Designing a minibinder against a colicin D immunity protein domain

The target is a colicin D immunity protein domain-containing protein from Intrasporangiaceae.

Target sequence: MQVYEEMVRDALSELADEDFQRQVWTSLTPSGQSSLEECWERLFDDSGLGAALDGPTEVFGEHPDQCLRELDAALRLVPATASADDVIASDEMGLVRGLAKSTLGHLPD

Starting minibinder: SIDPRDDLRRRREEMLPETIALLERLLAARGVEAVIEPQPGSPRFTMRQFDLATGRAAVRDVAFYQISRAVRAQLAA

The two are predicted to dock like this:
């Protein structure tokens, strides 16, 4: 499966960016908007990363790939039914932001 | 077991033909013929457009989230 690295990096940057989340995920304007769910879909589905990580071959290396799997697990803990404001404020999302930032730092140049 | 991530992925795949058809219909109503087809071995799509009024054609590489955003933008207009 082809992996679109620039999309992976952009989605990780969004997951790490609390200010962006407060400005954009809370917006009620329908066009041109993002959300946690859309960002999560971009990170693993639209980028091809999820399919590639499930395959037999390393994507970015053993450690970065494990960081991505841990990030995906942390995302599953975020309350799915909470408002955007409650999600952003949650301890679960705080963990996601930290893991996303750390994962970005481990991706090869 | 039921994994929310796998459920979301499955729903996206089920919704994809309807989302594509809707965007193509919305664009056709504005005089733009569009064909959106998956790229082999890729999570991406090729979108071919033809503007009936001007005769201009375009080809774009798009992801599913861009198709979804385009539908929302058309419906909000």
């Amino acid at each position: 499966m082809q992996v679109y690295e620039e999309m992976v990096r952009d989605a990780l940057s969004e997951l790490a960016d609390e200010d962006f989340q407060r400005q954009v995920w809370t917006s009620l304007t329908p066009s041109g908007q993002s959300s946690l769910e859309e960002c999560w879909e971009r990170l693993f589905d639209d980028s091809g990363l999820g399919a590639a990580l499930d395959g037999p071959t390393e994507v970015f290396g053993e450690h970065p790939d494990q960081c991505l799997r841990e990030l995906d697990a942390a995302l599953r803990l975020v309350p799915a039914t909470a408002s955007a404001d409650d999600v952003i404020a949650s301890d679960e999302m705080g963990l996601v932001r930290g893991l996303a930032k750390s994962t970005l730092g481990h991706l090869p140049d | 077991s039921i994994d929310p991530r796998d459920d979301l992925r499955r729903r996206r795949e089920e919704m994809l033909p309807e989302t594509i058809a809707l965007l193509e219909r919305l664009l056709a109503a504005r005089g733009v013929e569009a064909v959106i087809e998956p790229q082999p071995g890729s999570p991406r799509f090729t979108m071919r457009q033809f503007d009936l009024a001007t005769g201009r054609a375009a080809v774009r590489d798009v992801a599913f989230y861009q198709i979804s955003r385009a539908v929302r933008a058309q419906l909000a207009a």

All structures and binding outcomes here are computed predictions, not measurements.

Trial 1. Tyr65Ala is predicted to weaken binding sharply. In the binder's second helix, Tyr65 rests against the target's Met7, Glu38, Arg42 and Asp46. With alanine, no reliable bound structure emerges, perhaps because a methyl group leaves too much of this patch uncovered.

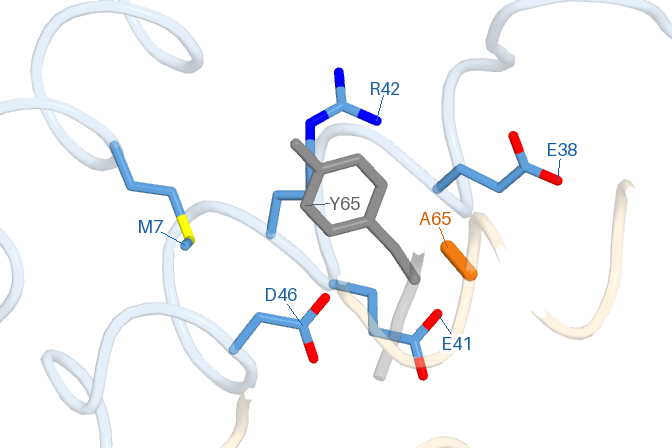
Tyr65Ala beside target Met7, Glu38, Arg42 and Asp46, with the old side chain gray, the new one orange and target residues blue. In every panel, a dashed line is a polar contact in that particular model; the text follows the consensus of the predictions, so the two can differ.

Trial 2. Arg9His, in the first helix, is predicted to weaken binding greatly. The arginine forms a salt bridge with target Asp45. Histidine, shorter and mostly uncharged, probably cannot replace it, and the binder's placement becomes uncertain.

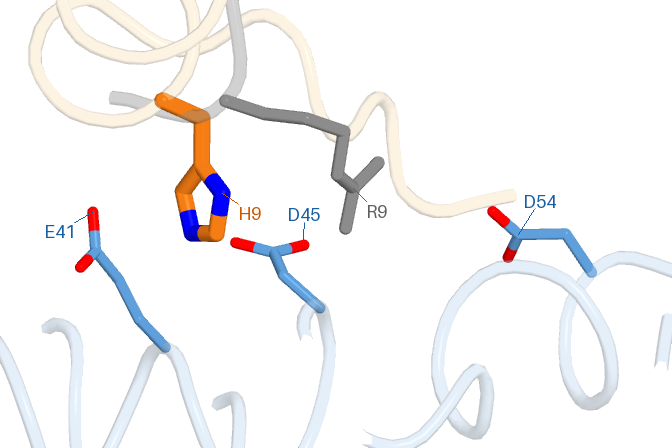
Arg9His overlaid on the earlier pose, near target Glu41 and Asp45.

Trial 3. With Arg69Asn, predicted binding is much weaker. This second-helix arginine pairs with target Glu38 and hydrogen-bonds to the backbone of target Gln33. Asparagine would relieve a like-charge encounter with target Arg42, but the variant has no dependable pose, suggesting that arginine's reach and charge matter more.

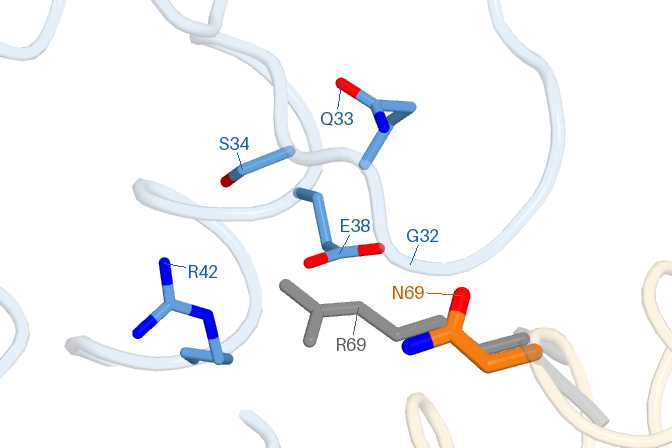
Arg69Asn overlaid on the earlier pose, near target Gln33, Glu38 and Arg42.

Trial 4. Ala63Thr is expected to weaken binding severely. The alanine sits in a binder loop, touching target Asp46. Threonine's branched side chain may be too bulky there, though without a trustworthy modelled complex, crowding is only a guess.

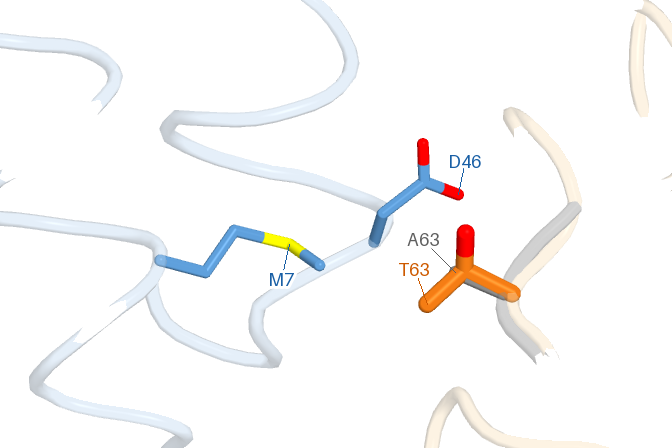
Ala63Thr overlaid on the earlier pose, near target Met7 and Asp46.

Trial 5. Tyr65Thr is predicted to strengthen binding greatly. Threonine gives up tyrosine's contact with target Met7, keeps those with Glu38, Arg42 and Asp46, and adds Glu41. It also hydrogen-bonds to Asp46 through both side chain and backbone. Elsewhere, binder Pro4, Leu8 and Arg44 gain contacts with target Arg76, Trp40 and Met7, respectively. A compact residue may let the binder settle closer, while supplying a hydroxyl that alanine lacks. This variant becomes the working design.

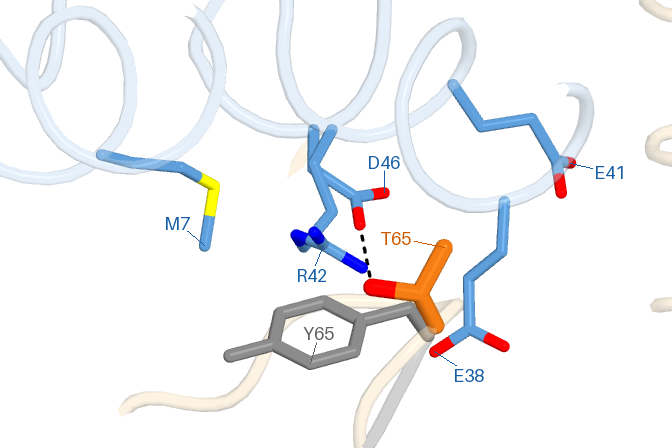
Tyr65Thr among target Met7, Glu38, Glu41, Arg42 and Asp46.

Trial 6. Arg12Gln brings a large predicted weakening of binding. From the first helix, Arg12 lies against target Asp45 and forms salt bridges with Glu41 and Asp46. Neutral glutamine cannot offset this cluster of negative charges, which may be why no convincing complex forms.

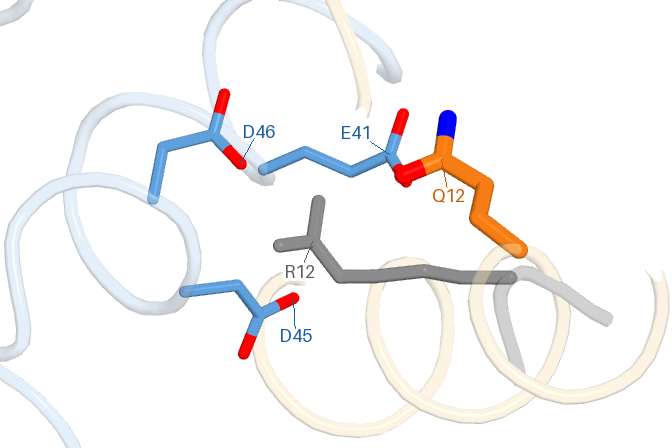
Arg12Gln overlaid on the earlier pose, near target Glu41, Asp45 and Asp46.

Trial 7. Asp3Glu is predicted to weaken binding substantially. In the binder's opening loop, Asp3 makes a salt bridge with target Arg76, whereas glutamate only grazes target Ala80. The binder shifts and picks up other salt bridges, but its Arg5 loses target Trp40 and Asp45, and its Arg9 comes close to the like-charged Arg76. Keeping the charge is apparently insufficient when the side chain grows by a carbon.

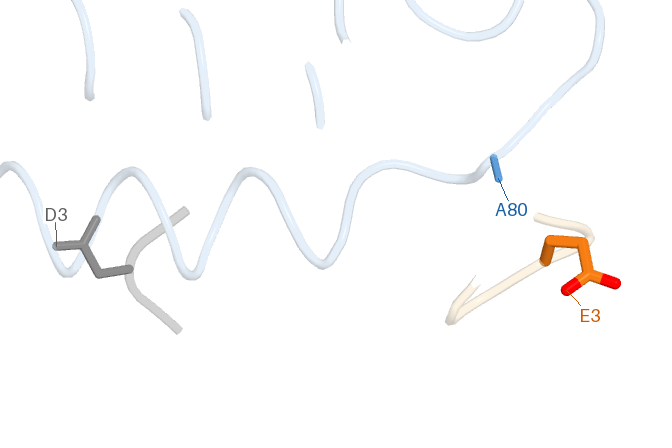
Asp3Glu near target Ala80, with the old binder overlaid on the new pose.

Trial 8. For Pro4Asn, the prediction is much weaker binding. Proline, at the start of the first helix, leans on target Arg76, which asparagine hardly reaches. Binder Asp6 replaces Asp3 as that arginine's partner, while binder Leu8 loses target Trp40 and binder Arg11 loses target Glu37. The rigid ring may help hold this end of the helix in position.

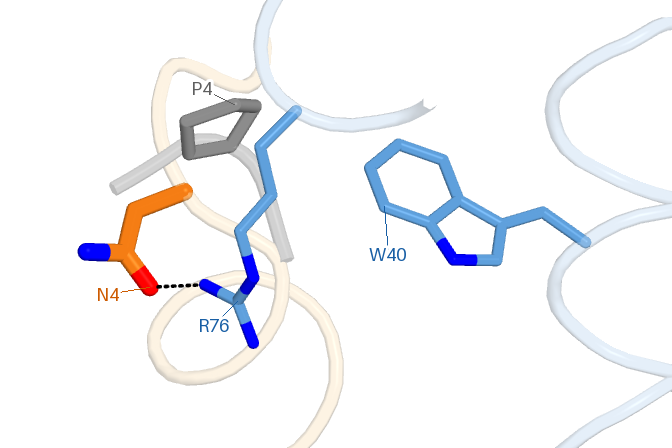
Pro4Asn beside target Trp40 and Arg76.

Trial 9. Arg44Lys is predicted to weaken binding markedly. This binder loop arginine touches target Tyr4 and Met7 and hydrogen-bonds to the backbone of Asp46. Lysine retains only Tyr4, and neighboring binder Pro43 loses target Met1. Since the charge is unchanged, arginine's broad, hydrogen-bonding guanidinium tip is probably what counts.

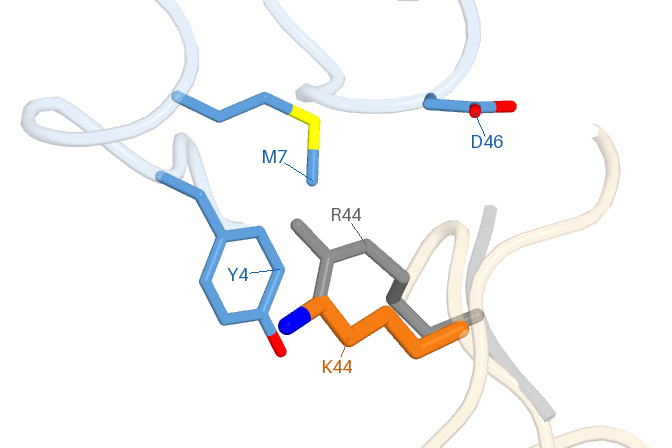
Arg44Lys with target Tyr4, Met7 and Asp46.

Trial 10. Asp3Gln is expected to leave binding far weaker. The salt bridge to target Arg76 disappears, and glutamine finds no lasting partner. The binder shifts, with its Pro4 leaving Arg76 and its Leu8 leaving target Glu37 and Trp40. Together with the glutamate result, this suggests that position 3 needs a short acidic side chain.

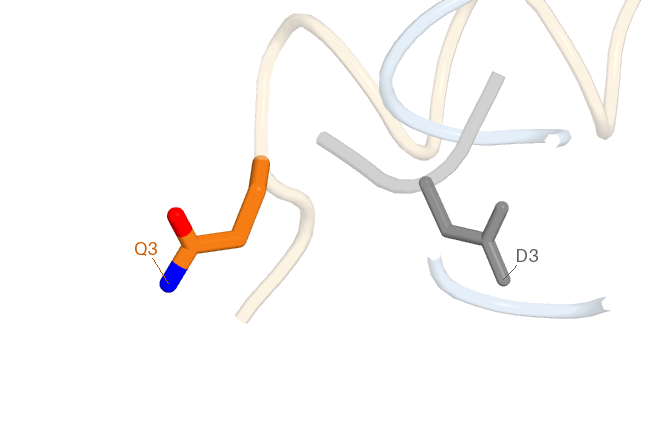
Asp3Gln, with the old binder overlaid on the new pose and no target residue near enough to draw.

Trial 11. Arg72Lys is predicted to weaken binding. In the second helix, Arg72 rests on target Pro30, hydrogen-bonds to its backbone and pairs with target Glu38. Lysine only brushes Pro30, and binder Arg69 loses a hydrogen bond to the backbone of target Ser31. A single amine seems unable to serve both partners as guanidinium does.

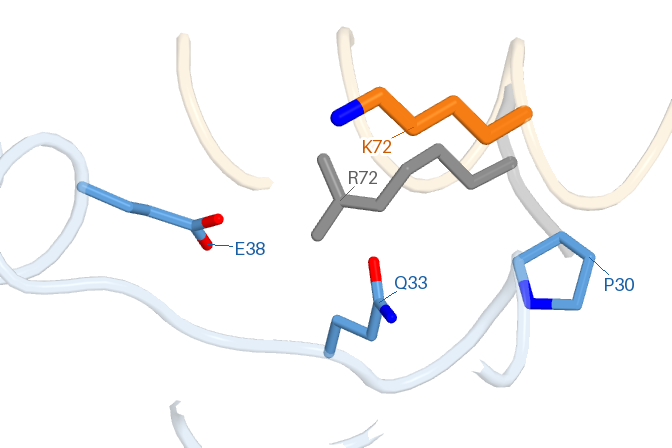
Arg72Lys near target Pro30, Gln33 and Glu38.

Trial 12. Ser68Arg is predicted to strengthen binding. The serine, in the second helix, has no consistent target contact, while arginine reaches far enough to form salt bridges with target Glu38 and Glu41. These appear to outweigh the loss of the hydrogen bond between binder Arg69 and target Ser31. The edit joins the working design.

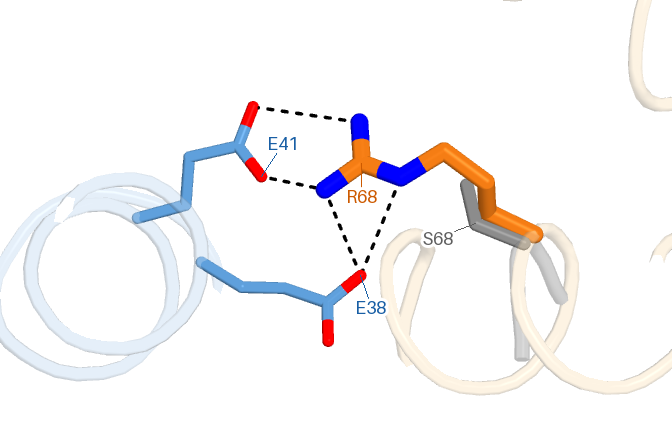
Ser68Arg with target Glu38 and Glu41.

Trial 13. With Gln66Asp, predicted binding strengthens. Glutamine at this second-helix position has no regular partner, but aspartate forms a salt bridge with target Arg42, a positive residue amid the acids. Binder Thr65 also gains a hydrogen bond to Arg42, and binder Arg12 and Arg69 pack against target Glu41 and Glu38, respectively. Matching the local charge seems to tighten the surrounding interface, and the working design takes on this edit.

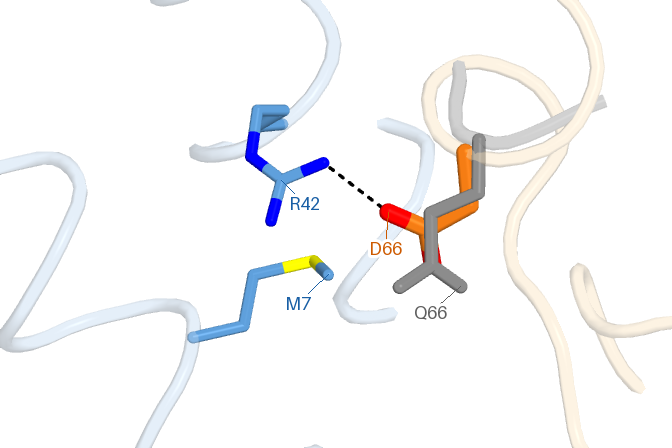
Gln66Asp near target Met7 and Arg42.

Trial 14. Arg5Ile is predicted to weaken binding drastically. This first-helix arginine lies against target Trp40 and Arg76 and makes a salt bridge with Asp45. Isoleucine might suit the tryptophan, but it lacks the length and charge to engage the aspartate, a plausible reason why no credible pose is found.

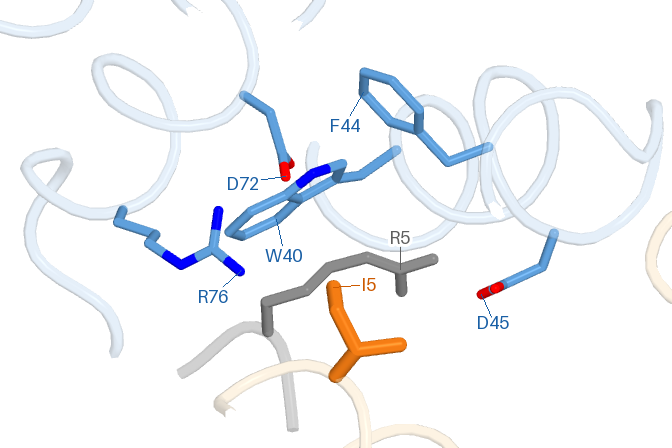
Arg5Ile overlaid on the earlier pose, near target Trp40, Asp45 and Arg76.

Trial 15. Arg12Gln, now made in the updated working design, is predicted to weaken binding greatly. Arginine here packs against target Glu41 and Asp45 while bridging Glu41 and Asp46, and glutamine again leaves the pose unresolved. The salt bridges added at binder positions 66 and 68 apparently cannot compensate.

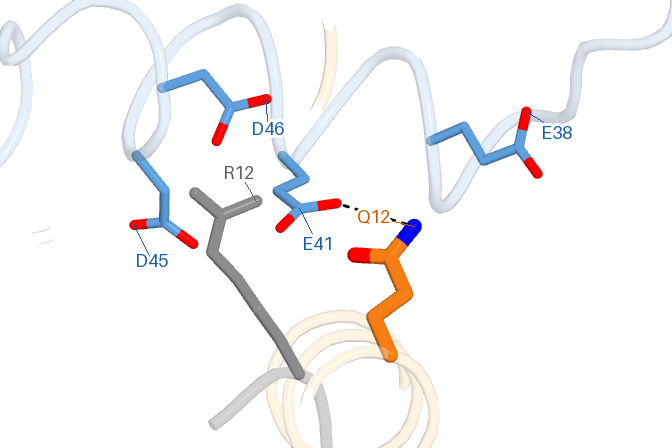
Arg12Gln near target Glu38, Glu41, Asp45 and Asp46.

Trial 16. Thr65Tyr, which restores the starting residue, is expected to weaken binding by a wide margin. Threonine touches target Glu38, Glu41, Arg42 and Asp46, hydrogen-bonding to the last two, whereas tyrosine keeps only a contact with Arg42. Binder Arg12 and Asp66 lose their salt bridges to target Glu41 and Arg42, respectively, and binder Arg44 leaves target Met7. The large ring probably props the surfaces apart.

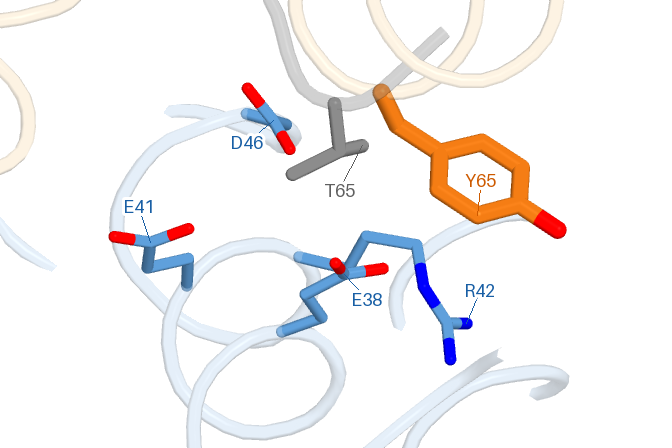
Thr65Tyr among target Glu38, Glu41, Arg42 and Asp46.

Trial 17. Arg72Asp is predicted to weaken binding strongly. Arginine pairs with target Glu38, rests on Pro30 and hydrogen-bonds to the backbones of Pro30 and Gln33. Aspartate yields no reliable complex. It cannot donate those hydrogen bonds and would likely repel Glu38, which may explain why it fares worse than lysine.

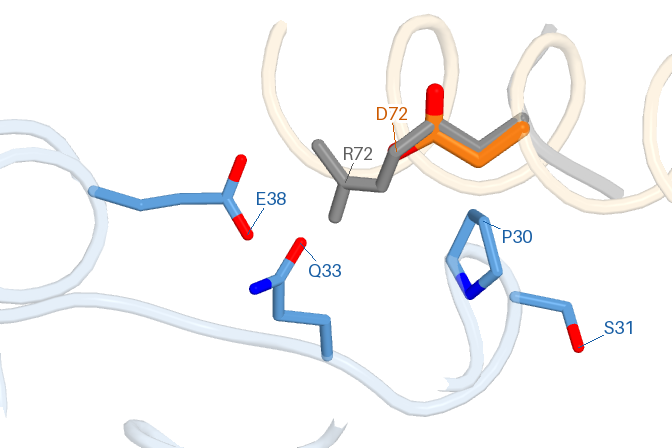
Arg72Asp overlaid on the earlier pose, near target Pro30, Gln33 and Glu38.

The best design carries Tyr65Thr, Ser68Arg and Gln66Asp. It is predicted to bind much more strongly than the starting design, with a confidently modelled interface.

Final sequence: SIDPRDDLRRRREEMLPETIALLERLLAARGVEAVIEPQPGSPRFTMRQFDLATGRAAVRDVAFTDIRRAVRAQLAA

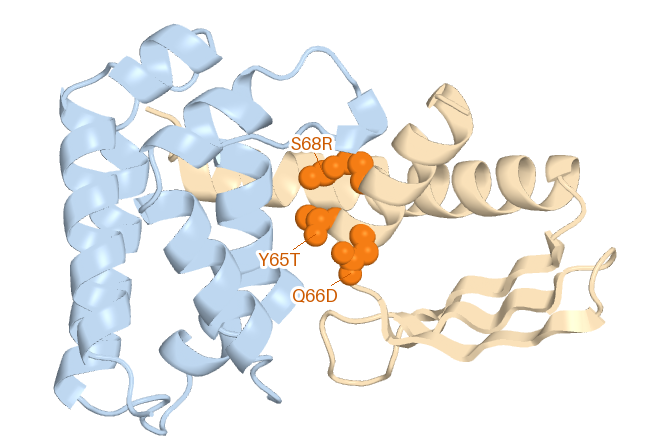
The final complex, with the target pale blue, the binder pale orange and side chains that differ from the start as orange spheres.

The predictions favor a binder that meets the target's acidic stretch of Glu37, Glu38, Glu41, Asp45 and Asp46 with arginines, notably at binder positions 5, 12, 68, 69 and 72. Arginine is also preferred at 44, against target Tyr4, Met7 and the Asp46 backbone. It beat histidine at 9 in the starting design, although that residue is not among the final contacts.

The target's own Arg76 and Arg42 are best met by aspartates at binder positions 3 and 66. At the center, the models prefer a small hydrogen-bonding threonine at 65 and alanine at 63, both against target Asp46. Binder Pro4 and Leu8 add packing on target Arg76 and Trp40.

The predictions argue against removing or reversing the charges of the interface arginines, enlarging position 63, or placing tyrosine or alanine at 65. Even charge-preserving swaps, to lysine at 44 or 72 or glutamate at 3, are disfavored, so this target appears to want the right side-chain length and shape as well as the right charge.